Researcher: A tyrosine sits in one of the target's loops, within reach of both CDR2 and CDR3 of our starting nanobody. The target is a DUF3081 domain-containing protein from Alteromonadales, possibly just one domain of it.

Its sequence is: MKNQLDVSGLLAAFNKISQYGQRTESGYKLDGIEASSDFDGYTVYLSDGVSQLTVFFHNKYQLDTPDNAASERLLNKLTYIQTHEY

The starting nanobody is: QVQLVESGGGLAQAGGSLRLSCAASGRTDSLKAMAWFRQPPGKEREFVAAGSLRSDDTYYADSVKGRFTISRDNAKNTVYLQMNSLKPEDTAVYYCAAAHVFQGDDERLFPYWGQGTQVTVSS

Modelled complex:
């Protein structure tokens, strides 16, 4: 696991999921990650069904996860999505 | 998908004004922000201004603050950049961009881009 998260990269992953993903009731889903946001787009949510990453304004974030292995799975998938050409 | 089309570029004198427009079409209902970036000759693309599509919130690069104003017309899915007090250093290709978040000025946050419009400011 990296020592700190690249918030701009996480938000870029959010944009790719919104751009290429399948619409869901609350947002978009791509490669097993569901993305949603508040109405204004200031707070965004990324989840793989086990863990959830919430990204707040001013480069703050919260990672809700049952253990380190689960957190690594979510973050690795987000890095994959961030860099993958769809 | 989302398509962005810029217009309004051209030649201006120093001290003059131009107004750029960017019309968004396609799958626009989930967009949260639109922004302007510019690429001066021989330089990297840089942030100019961003505006929320959901509120009146805007922000600007320091180099244009007080001279440029971003605004929108939601009925036309269009954003504008009013450029006043133009300087030769404002010469650039101006790009419209759009995103599903309203969180910053990093171009990686913007998945959708127009083709650009040239603005040239002569002294």
């Amino acid at each position: 696991m990296k020592n700190q998260l690249d918030v701009s990269g996480l938000l870029a992953a959010f944009n790719k999921i919104s751009q290429y993903g399948q619409r869901t009731e609350s947002g978009y889903k791509l490669d097993g990650i569901e993305a949603s946001s508040d109405f204004d787009g200031y707070t965004v949510y990324l989840s793989d069904g086990v863990s959830q990453l919430t990204v707040f304004f001013h480069n703050k974030y919260q990672l809700d996860t049952p253990d380190n292995a689960a957190s690594e799975r979510l973050l690795n998938k987000l890095t994959y999505i961030q860099t993958h050409e769809y | 998908q989302v398509q962005l089309v810029e217009s309004g570029g051209g030649l201006a004198q120093a001290g003059g004004s131009l107004r750029l427009s960017c019309a968004a079409s396609g799958r626009t209902d989930s967009l949260k922000a639109m922004a302007w970036f510019r690429q001066p000759p021989g330089k990297e693309r840089e942030f100019v201004a961003a505006g929320s599509l959901r509120s009146d919130d805007t922000y600007y690069a320091d180099s244009v603050k007080g001279r440029f104003t971003i605004s929108r017309d939601n009925a036309k899915n269009t954003v504008y950049l009013q450029m006043n007090s133009l300087k030769p250093e404002d010469t650039a290709v101006y790009y419209c961009a759009a995103a599903h978040v309203f969180q910053g000025d990093d171009e990686r946050l913007f998945p959708y881009w127009g083709q650009g419009t040239q603005v040239t400011v002569s002294s």

Numbering is sequential along each chain, without an antibody scheme. How do the two meet?

Modeller: Every structure here, and every gain, loss or tie, is a computed estimate rather than a measurement. That tyrosine is the target's Tyr42, in the loop running from Asp38. Our CDR1 and CDR2 touch this loop, and CDR1 also reaches the target's Arg23 and Tyr28. CDR3 spans the target helix bearing Leu11, Phe14 and Asn15 and continues to Tyr42 and Phe57. The starting design is our first reference.

Researcher: What happens with lysine in place of Arg54 and phenylalanine in place of Val101?

Modeller: The mutant scores level with the reference, which stays. In CDR2, lysine lies against the target's Phe39 and Asp40 as arginine does. In CDR3, valine touches only the target's Phe14, while the ring adds Leu11, Gly41 and Val44. CDR1 loses packing on the target's Tyr28, perhaps offsetting that gain.

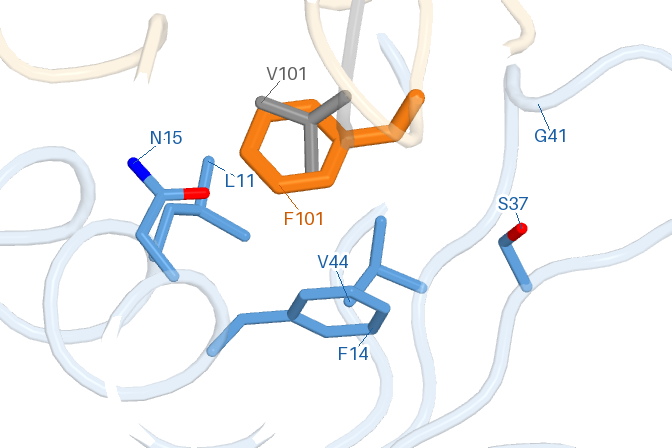
Phenylalanine in place of Val101 near the target's Leu11, Phe14 and Val44, with the old side chain gray, the new one orange and target residues blue. Throughout, dashed lines are the polar contacts of just the one model drawn; the text counts only contacts that most of the models share.

Researcher: And threonine in place of Ser30, in CDR1?

Modeller: Its score is essentially unchanged, so we keep the reference. Both small hydroxyl side chains hydrogen-bond to the target's Tyr28 and rest against it, and the extra methyl finds no new partner.

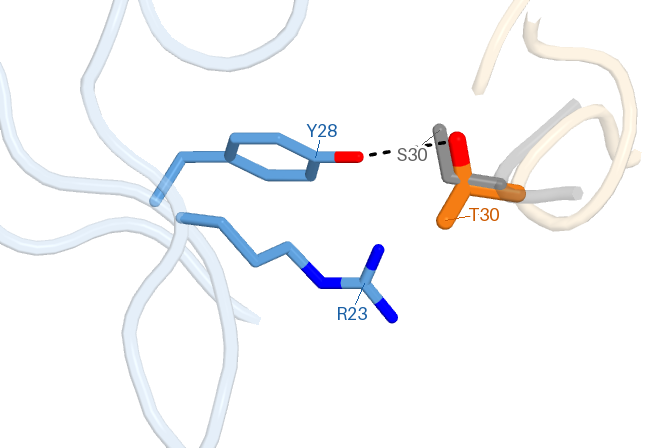
Threonine in place of Ser30, with the target's Arg23 and Tyr28.

Researcher: What about glutamate in place of Ala99 and asparagine in place of Pro111?

Modeller: That pair scores below the reference. In CDR3, Ala99 grazes the target's Asn15 and Pro111 leans on it. The mutant cannot be placed reliably on the target, so contacts cannot tell us which substitution is responsible.

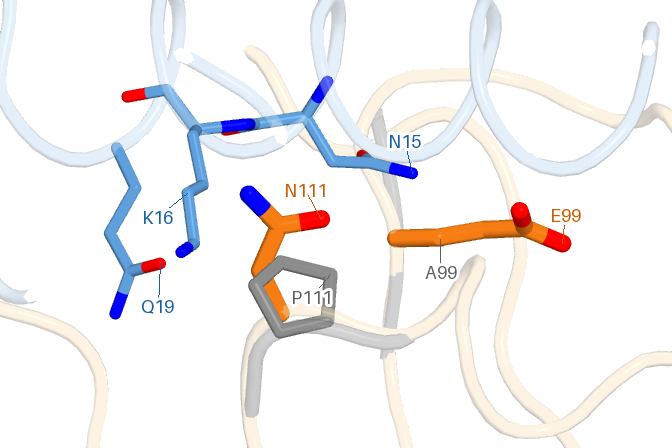
Glutamate in place of Ala99 and asparagine in place of Pro111, overlaid on the earlier design's pose beside the target's Asn15, Lys16 and Gln19.

Researcher: How does tyrosine in place of Lys32 fare?

Modeller: It scores below the reference. This CDR1 lysine lies along the target's Phe39, Asp40 and Gly41, hydrogen-bonding to Ser37 and the Asp38 backbone. Tyrosine keeps all but the backbone bond. A flexible, positive side chain probably suits this acidic loop better than a ring.

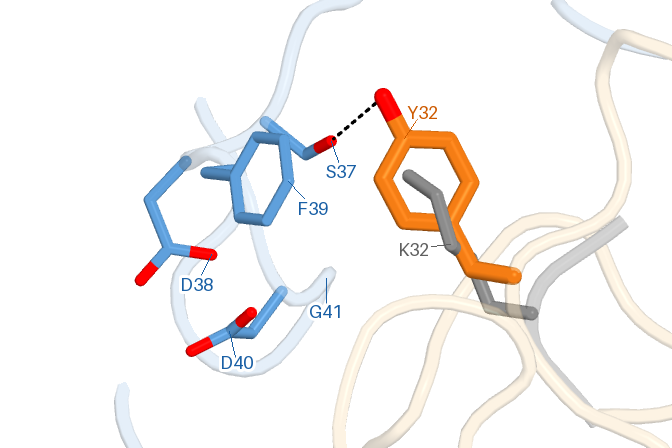
Tyrosine in place of Lys32, with the target's Ser37 through Gly41.

Researcher: Take tryptophan in place of Asp57 and alanine in place of Val101.

Modeller: The score falls below the reference. In CDR2, tryptophan trades aspartate's hydrogen bond to the target's Tyr42 for packing. Alanine still touches the target's Phe14, but CDR3 loses polar links to its Asp6 and Ser8. Either substitution could be the cause.

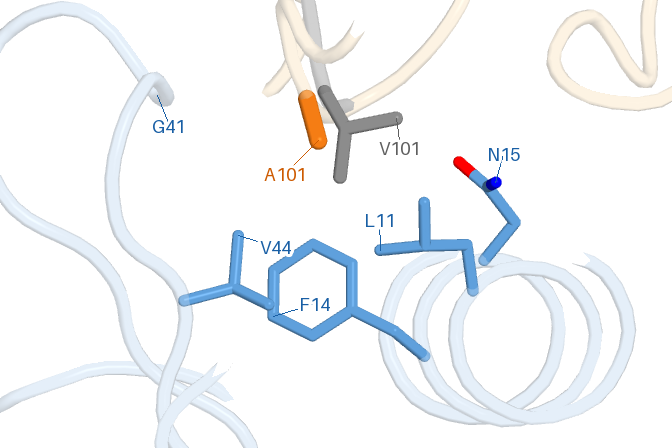
Alanine in place of Val101, near the target's Leu11, Phe14 and Val44.

Researcher: And glutamine in place of Asp29, with phenylalanine in place of Asp57?

Modeller: This mutant also scores below the reference. Neutral glutamine gives up CDR1's salt bridge to the target's Arg23, and phenylalanine touches the target's Tyr42 without hydrogen-bonding. Both rings at our position 57 forfeit that bond, suggesting it matters, though neither comes alone.

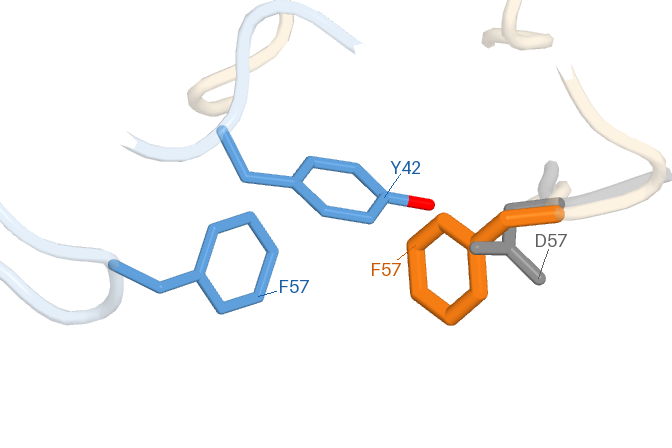
Phenylalanine in place of Asp57, with the target's Tyr42 and Phe57.

Researcher: What of phenylalanine in place of Val101, with glutamate in place of Arg108?

Modeller: Together they score above the reference, and this mutant replaces it. The ring extends from the target's Phe14 to Leu11, Asn15 and Val44, covering a largely hydrophobic patch. Glutamate, also in CDR3, abandons arginine's salt bridge to the target's Asp6 and only brushes Asn15. The same ring ties when paired with Lys54, so I cannot credit it alone.

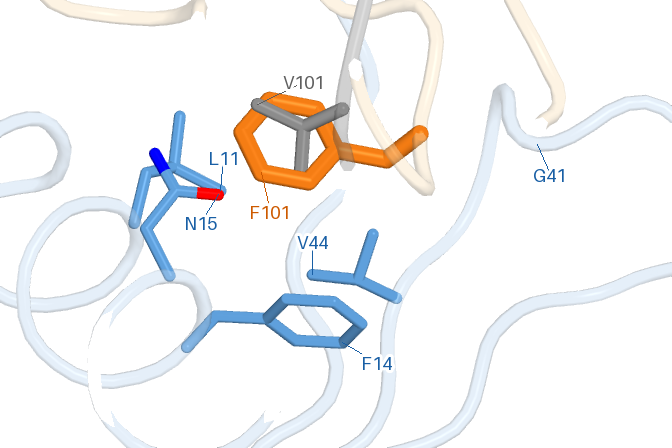
Phenylalanine in place of Val101, with the target's Leu11, Phe14, Asn15 and Val44.

Researcher: How about threonine in place of Lys32 and serine in place of Phe102?

Modeller: They score below the new reference. Short threonine loses lysine's hydrogen bonds and its contact with the target's Phe39. Serine, in CDR3, keeps the backbone bond to the target's Gly41, still touches Tyr42 and adds a bond to the Asp40 backbone. That apparently cannot compensate for the smaller side chains.

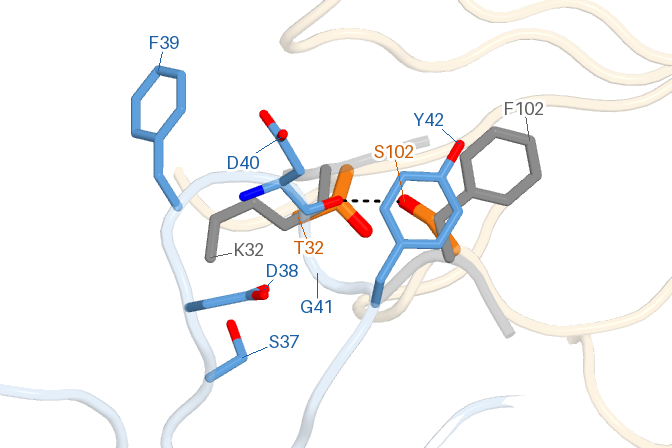
Threonine in place of Lys32 and serine in place of Phe102, along the target's Ser37 through Tyr42.

Researcher: What does asparagine in place of Gly104 do?

Modeller: It scores far below the reference. Glycine scarcely meets the target's Phe57, and asparagine has no stable partner. Our His100 also loses contact with the target's Tyr28 and Ser37. Direct contacts explain little; CDR3 may need glycine's backbone freedom here.

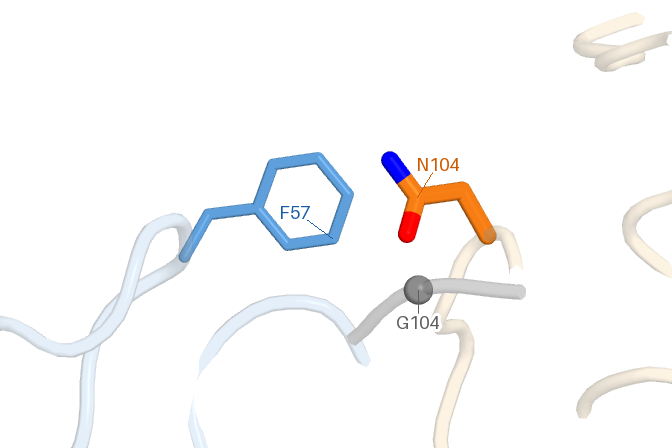
Asparagine in place of Gly104, near the target's Phe57.

Researcher: And isoleucine in place of Pro111, with phenylalanine in place of Tyr112?

Modeller: The result is a score below the reference. At the end of CDR3, isoleucine keeps the target's Asn15, but both positions let go of its Gln19. Our Arg27 also comes near the target's Arg23, a possible charge repulsion.

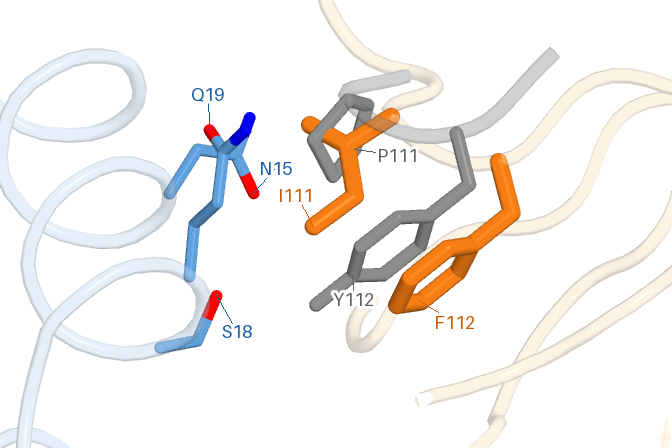
Isoleucine in place of Pro111 and phenylalanine in place of Tyr112, beside the target's Asn15, Ser18 and Gln19.

Researcher: What about phenylalanine in place of Gln103?

Modeller: This one scores above the reference and is carried forward. In the middle of CDR3, glutamine touches the target's Leu11 and Phe57 and hydrogen-bonds to the backbone of Tyr42 and Val55. Phenylalanine sacrifices those bonds but packs against all of these residues, plus Thr43, Val44 and Phe56. Filling this mostly hydrophobic pocket seems worth more than the polar bonds.

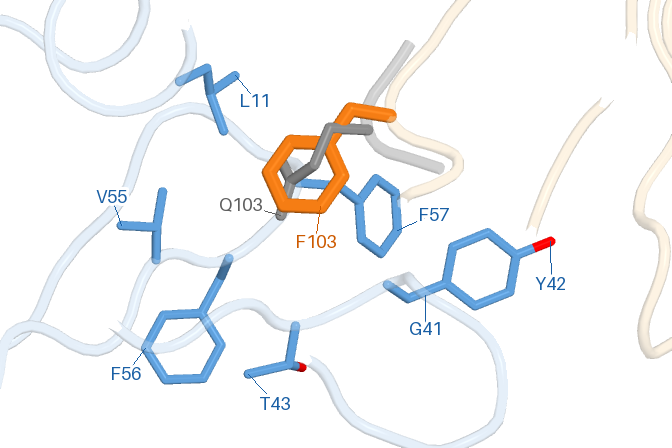
Phenylalanine in place of Gln103, among the target's Leu11, Tyr42, Val55, Phe56 and Phe57.

Researcher: Consider histidine in place of Lys32 and tyrosine in place of Phe102.

Modeller: The mutant scores far below the reference. Histidine still hydrogen-bonds to the target loop, but loses the Asp38 backbone and the packing on Phe39 and Asp40. Tyrosine preserves phenylalanine's contacts with the target's Gly41 and Tyr42. I suspect the missing lysine, though the added hydroxyl could contribute.

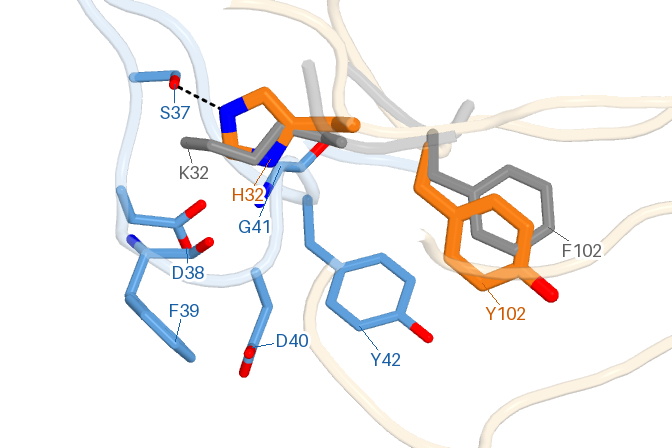
Histidine in place of Lys32 and tyrosine in place of Phe102, along the target's Ser37 through Tyr42.

Researcher: And leucine in place of Phe101, with serine in place of Phe102?

Modeller: Their score is far below the reference. Leucine retains only the target's Phe14, losing Leu11, Asn15, Gly41 and Val44. Serine again adds a bond to the target's Asp40 backbone, while our Phe103 slips from its Thr43 and Val44. The neighbouring rings may support one another.

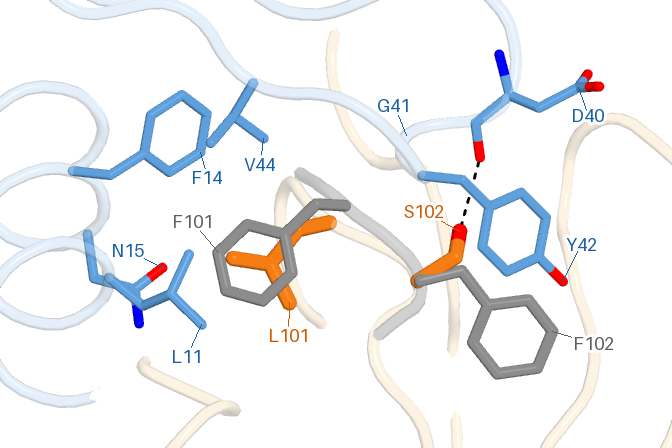
Leucine in place of Phe101 and serine in place of Phe102, with the target's Leu11, Phe14, Asp40 and Tyr42.

Researcher: What if leucine in place of Phe101 comes with asparagine in place of Phe103?

Modeller: That too scores far below the reference. Here leucine keeps most of the ring's contacts. Asparagine hydrogen-bonds to the target's Tyr42 backbone, but packs only against Leu11 and Phe57. An underfilled pocket is a plausible cause, although leucine may share the cost.

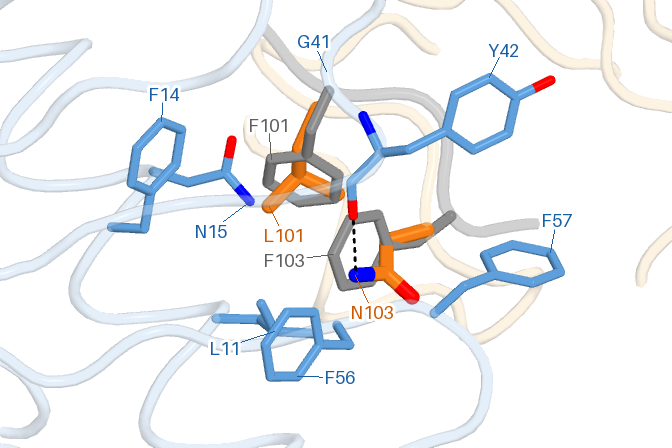
Leucine in place of Phe101 and asparagine in place of Phe103, with the target's Leu11, Phe14, Tyr42 and Phe57.

Researcher: How do leucine in place of Ser30 and lysine in place of Arg54 compare?

Modeller: They score above the reference, and we continue from this mutant. Leucine exchanges serine's hydrogen bond to the target's Tyr28 for packing across Arg23, Gly27 and Tyr28. Lysine keeps arginine's contacts with the target's Phe39 and Asp40. The added nonpolar contact is the likelier explanation, but no mutant isolates it.

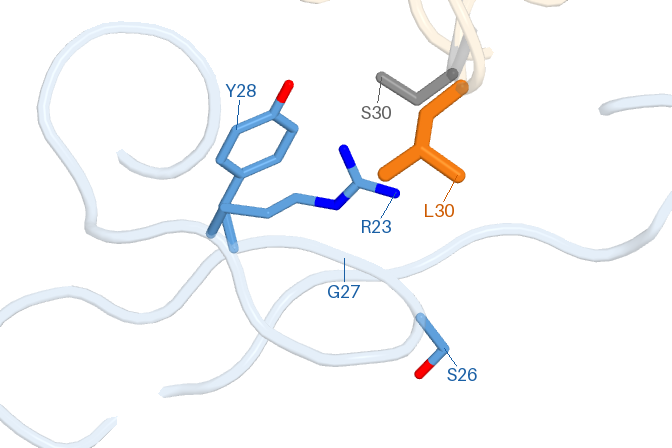
Leucine in place of Ser30, with the target's Arg23, Gly27 and Tyr28.

Researcher: What about leucine in place of Lys54 and histidine in place of Phe101?

Modeller: This pair scores below the reference. Leucine holds the target's Phe39 but loses Asp40, whose charge should suit lysine. Histidine keeps the target's Leu11 and Phe14 and hydrogen-bonds to Asn15, but loses Val44. Each may be a poorer chemical match.

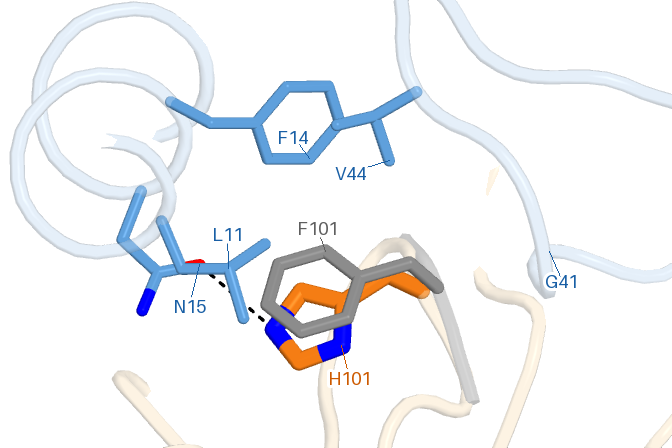
Histidine in place of Phe101, with the target's Leu11, Phe14, Asn15 and Val44.

Researcher: And valine in place of Pro111?

Modeller: It scores on a par with the reference, which stays. Valine rests on the target's Asn15 and Gln19 as proline does, and losing a backbone hydrogen bond to Gln19 has little apparent cost.

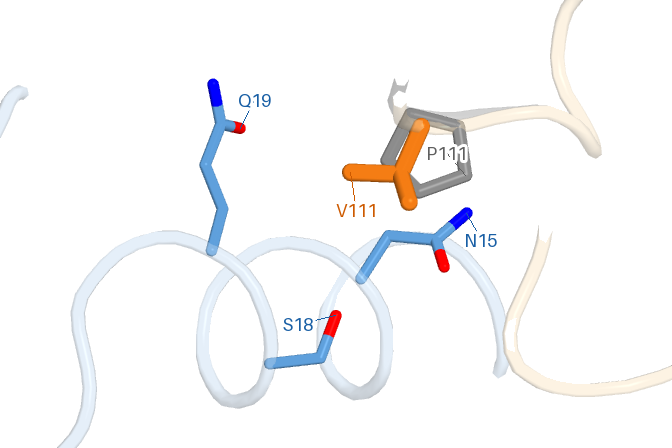
Valine in place of Pro111, with the target's Asn15, Ser18 and Gln19.

Researcher: What does leucine in place of Tyr112 do?

Modeller: The score is about the same, and the reference stands. Tyrosine hydrogen-bonds to the backbone of the target's Ser18, whereas leucine makes no lasting contact. That bond appears dispensable.

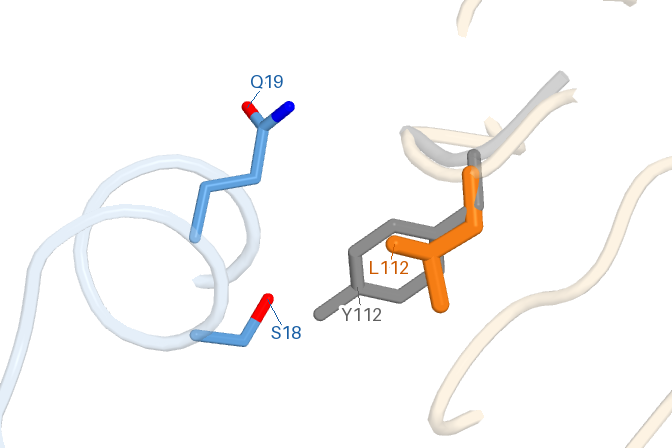
Leucine in place of Tyr112, with the target's Ser18 and Gln19.

Researcher: Which design is best overall?

Modeller: The one carrying Leu30, Lys54, Phe101, Phe103 and Glu108. It scores far above the start, with a confidently predicted interface, though real binding is unknown.

Its sequence is: QVQLVESGGGLAQAGGSLRLSCAASGRTDLLKAMAWFRQPPGKEREFVAAGSLKSDDTYYADSVKGRFTISRDNAKNTVYLQMNSLKPEDTAVYYCAAAHFFFGDDEELFPYWGQGTQVTVSS

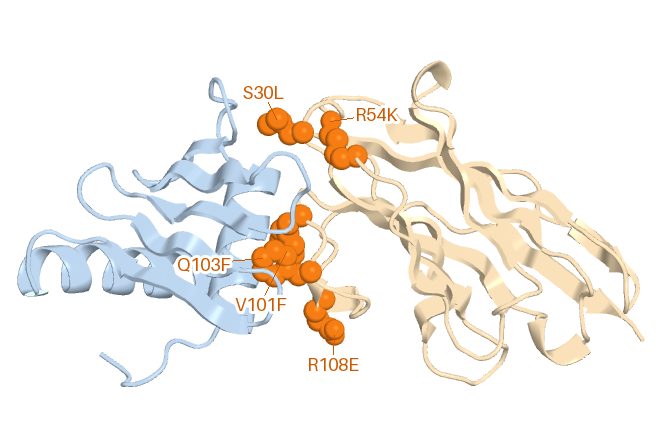
The final complex, with the target pale blue, the binder pale orange and side chains that differ from the start as orange spheres.

Researcher: So what does this target want from a binder?

Modeller: The predictions favor an aromatic CDR3. The clearest case is our Phe103, in the target pocket lined by Leu11, Val44, Val55, Phe56 and Phe57. Beside it, our Phe101 covers the target's Leu11 and Phe14, and our Phe102 meets its Tyr42, although the evidence for both comes from paired substitutions.

Around that core, they favor Lys32 and a positive residue at binder position 54 against the target's acidic loop. More tentatively, they favor our Asp29 facing its Arg23, our Asp57 bonding to its Tyr42, and our Leu30 on its Tyr28. Binder positions 111 and 112 tolerate valine and leucine respectively, each on its own.

On these predictions, avoid crowding our Gly104 position with a side chain such as asparagine, putting rings or short residues at 32, replacing Asp57 with an aromatic, or making the CDR3 phenylalanines smaller or more polar.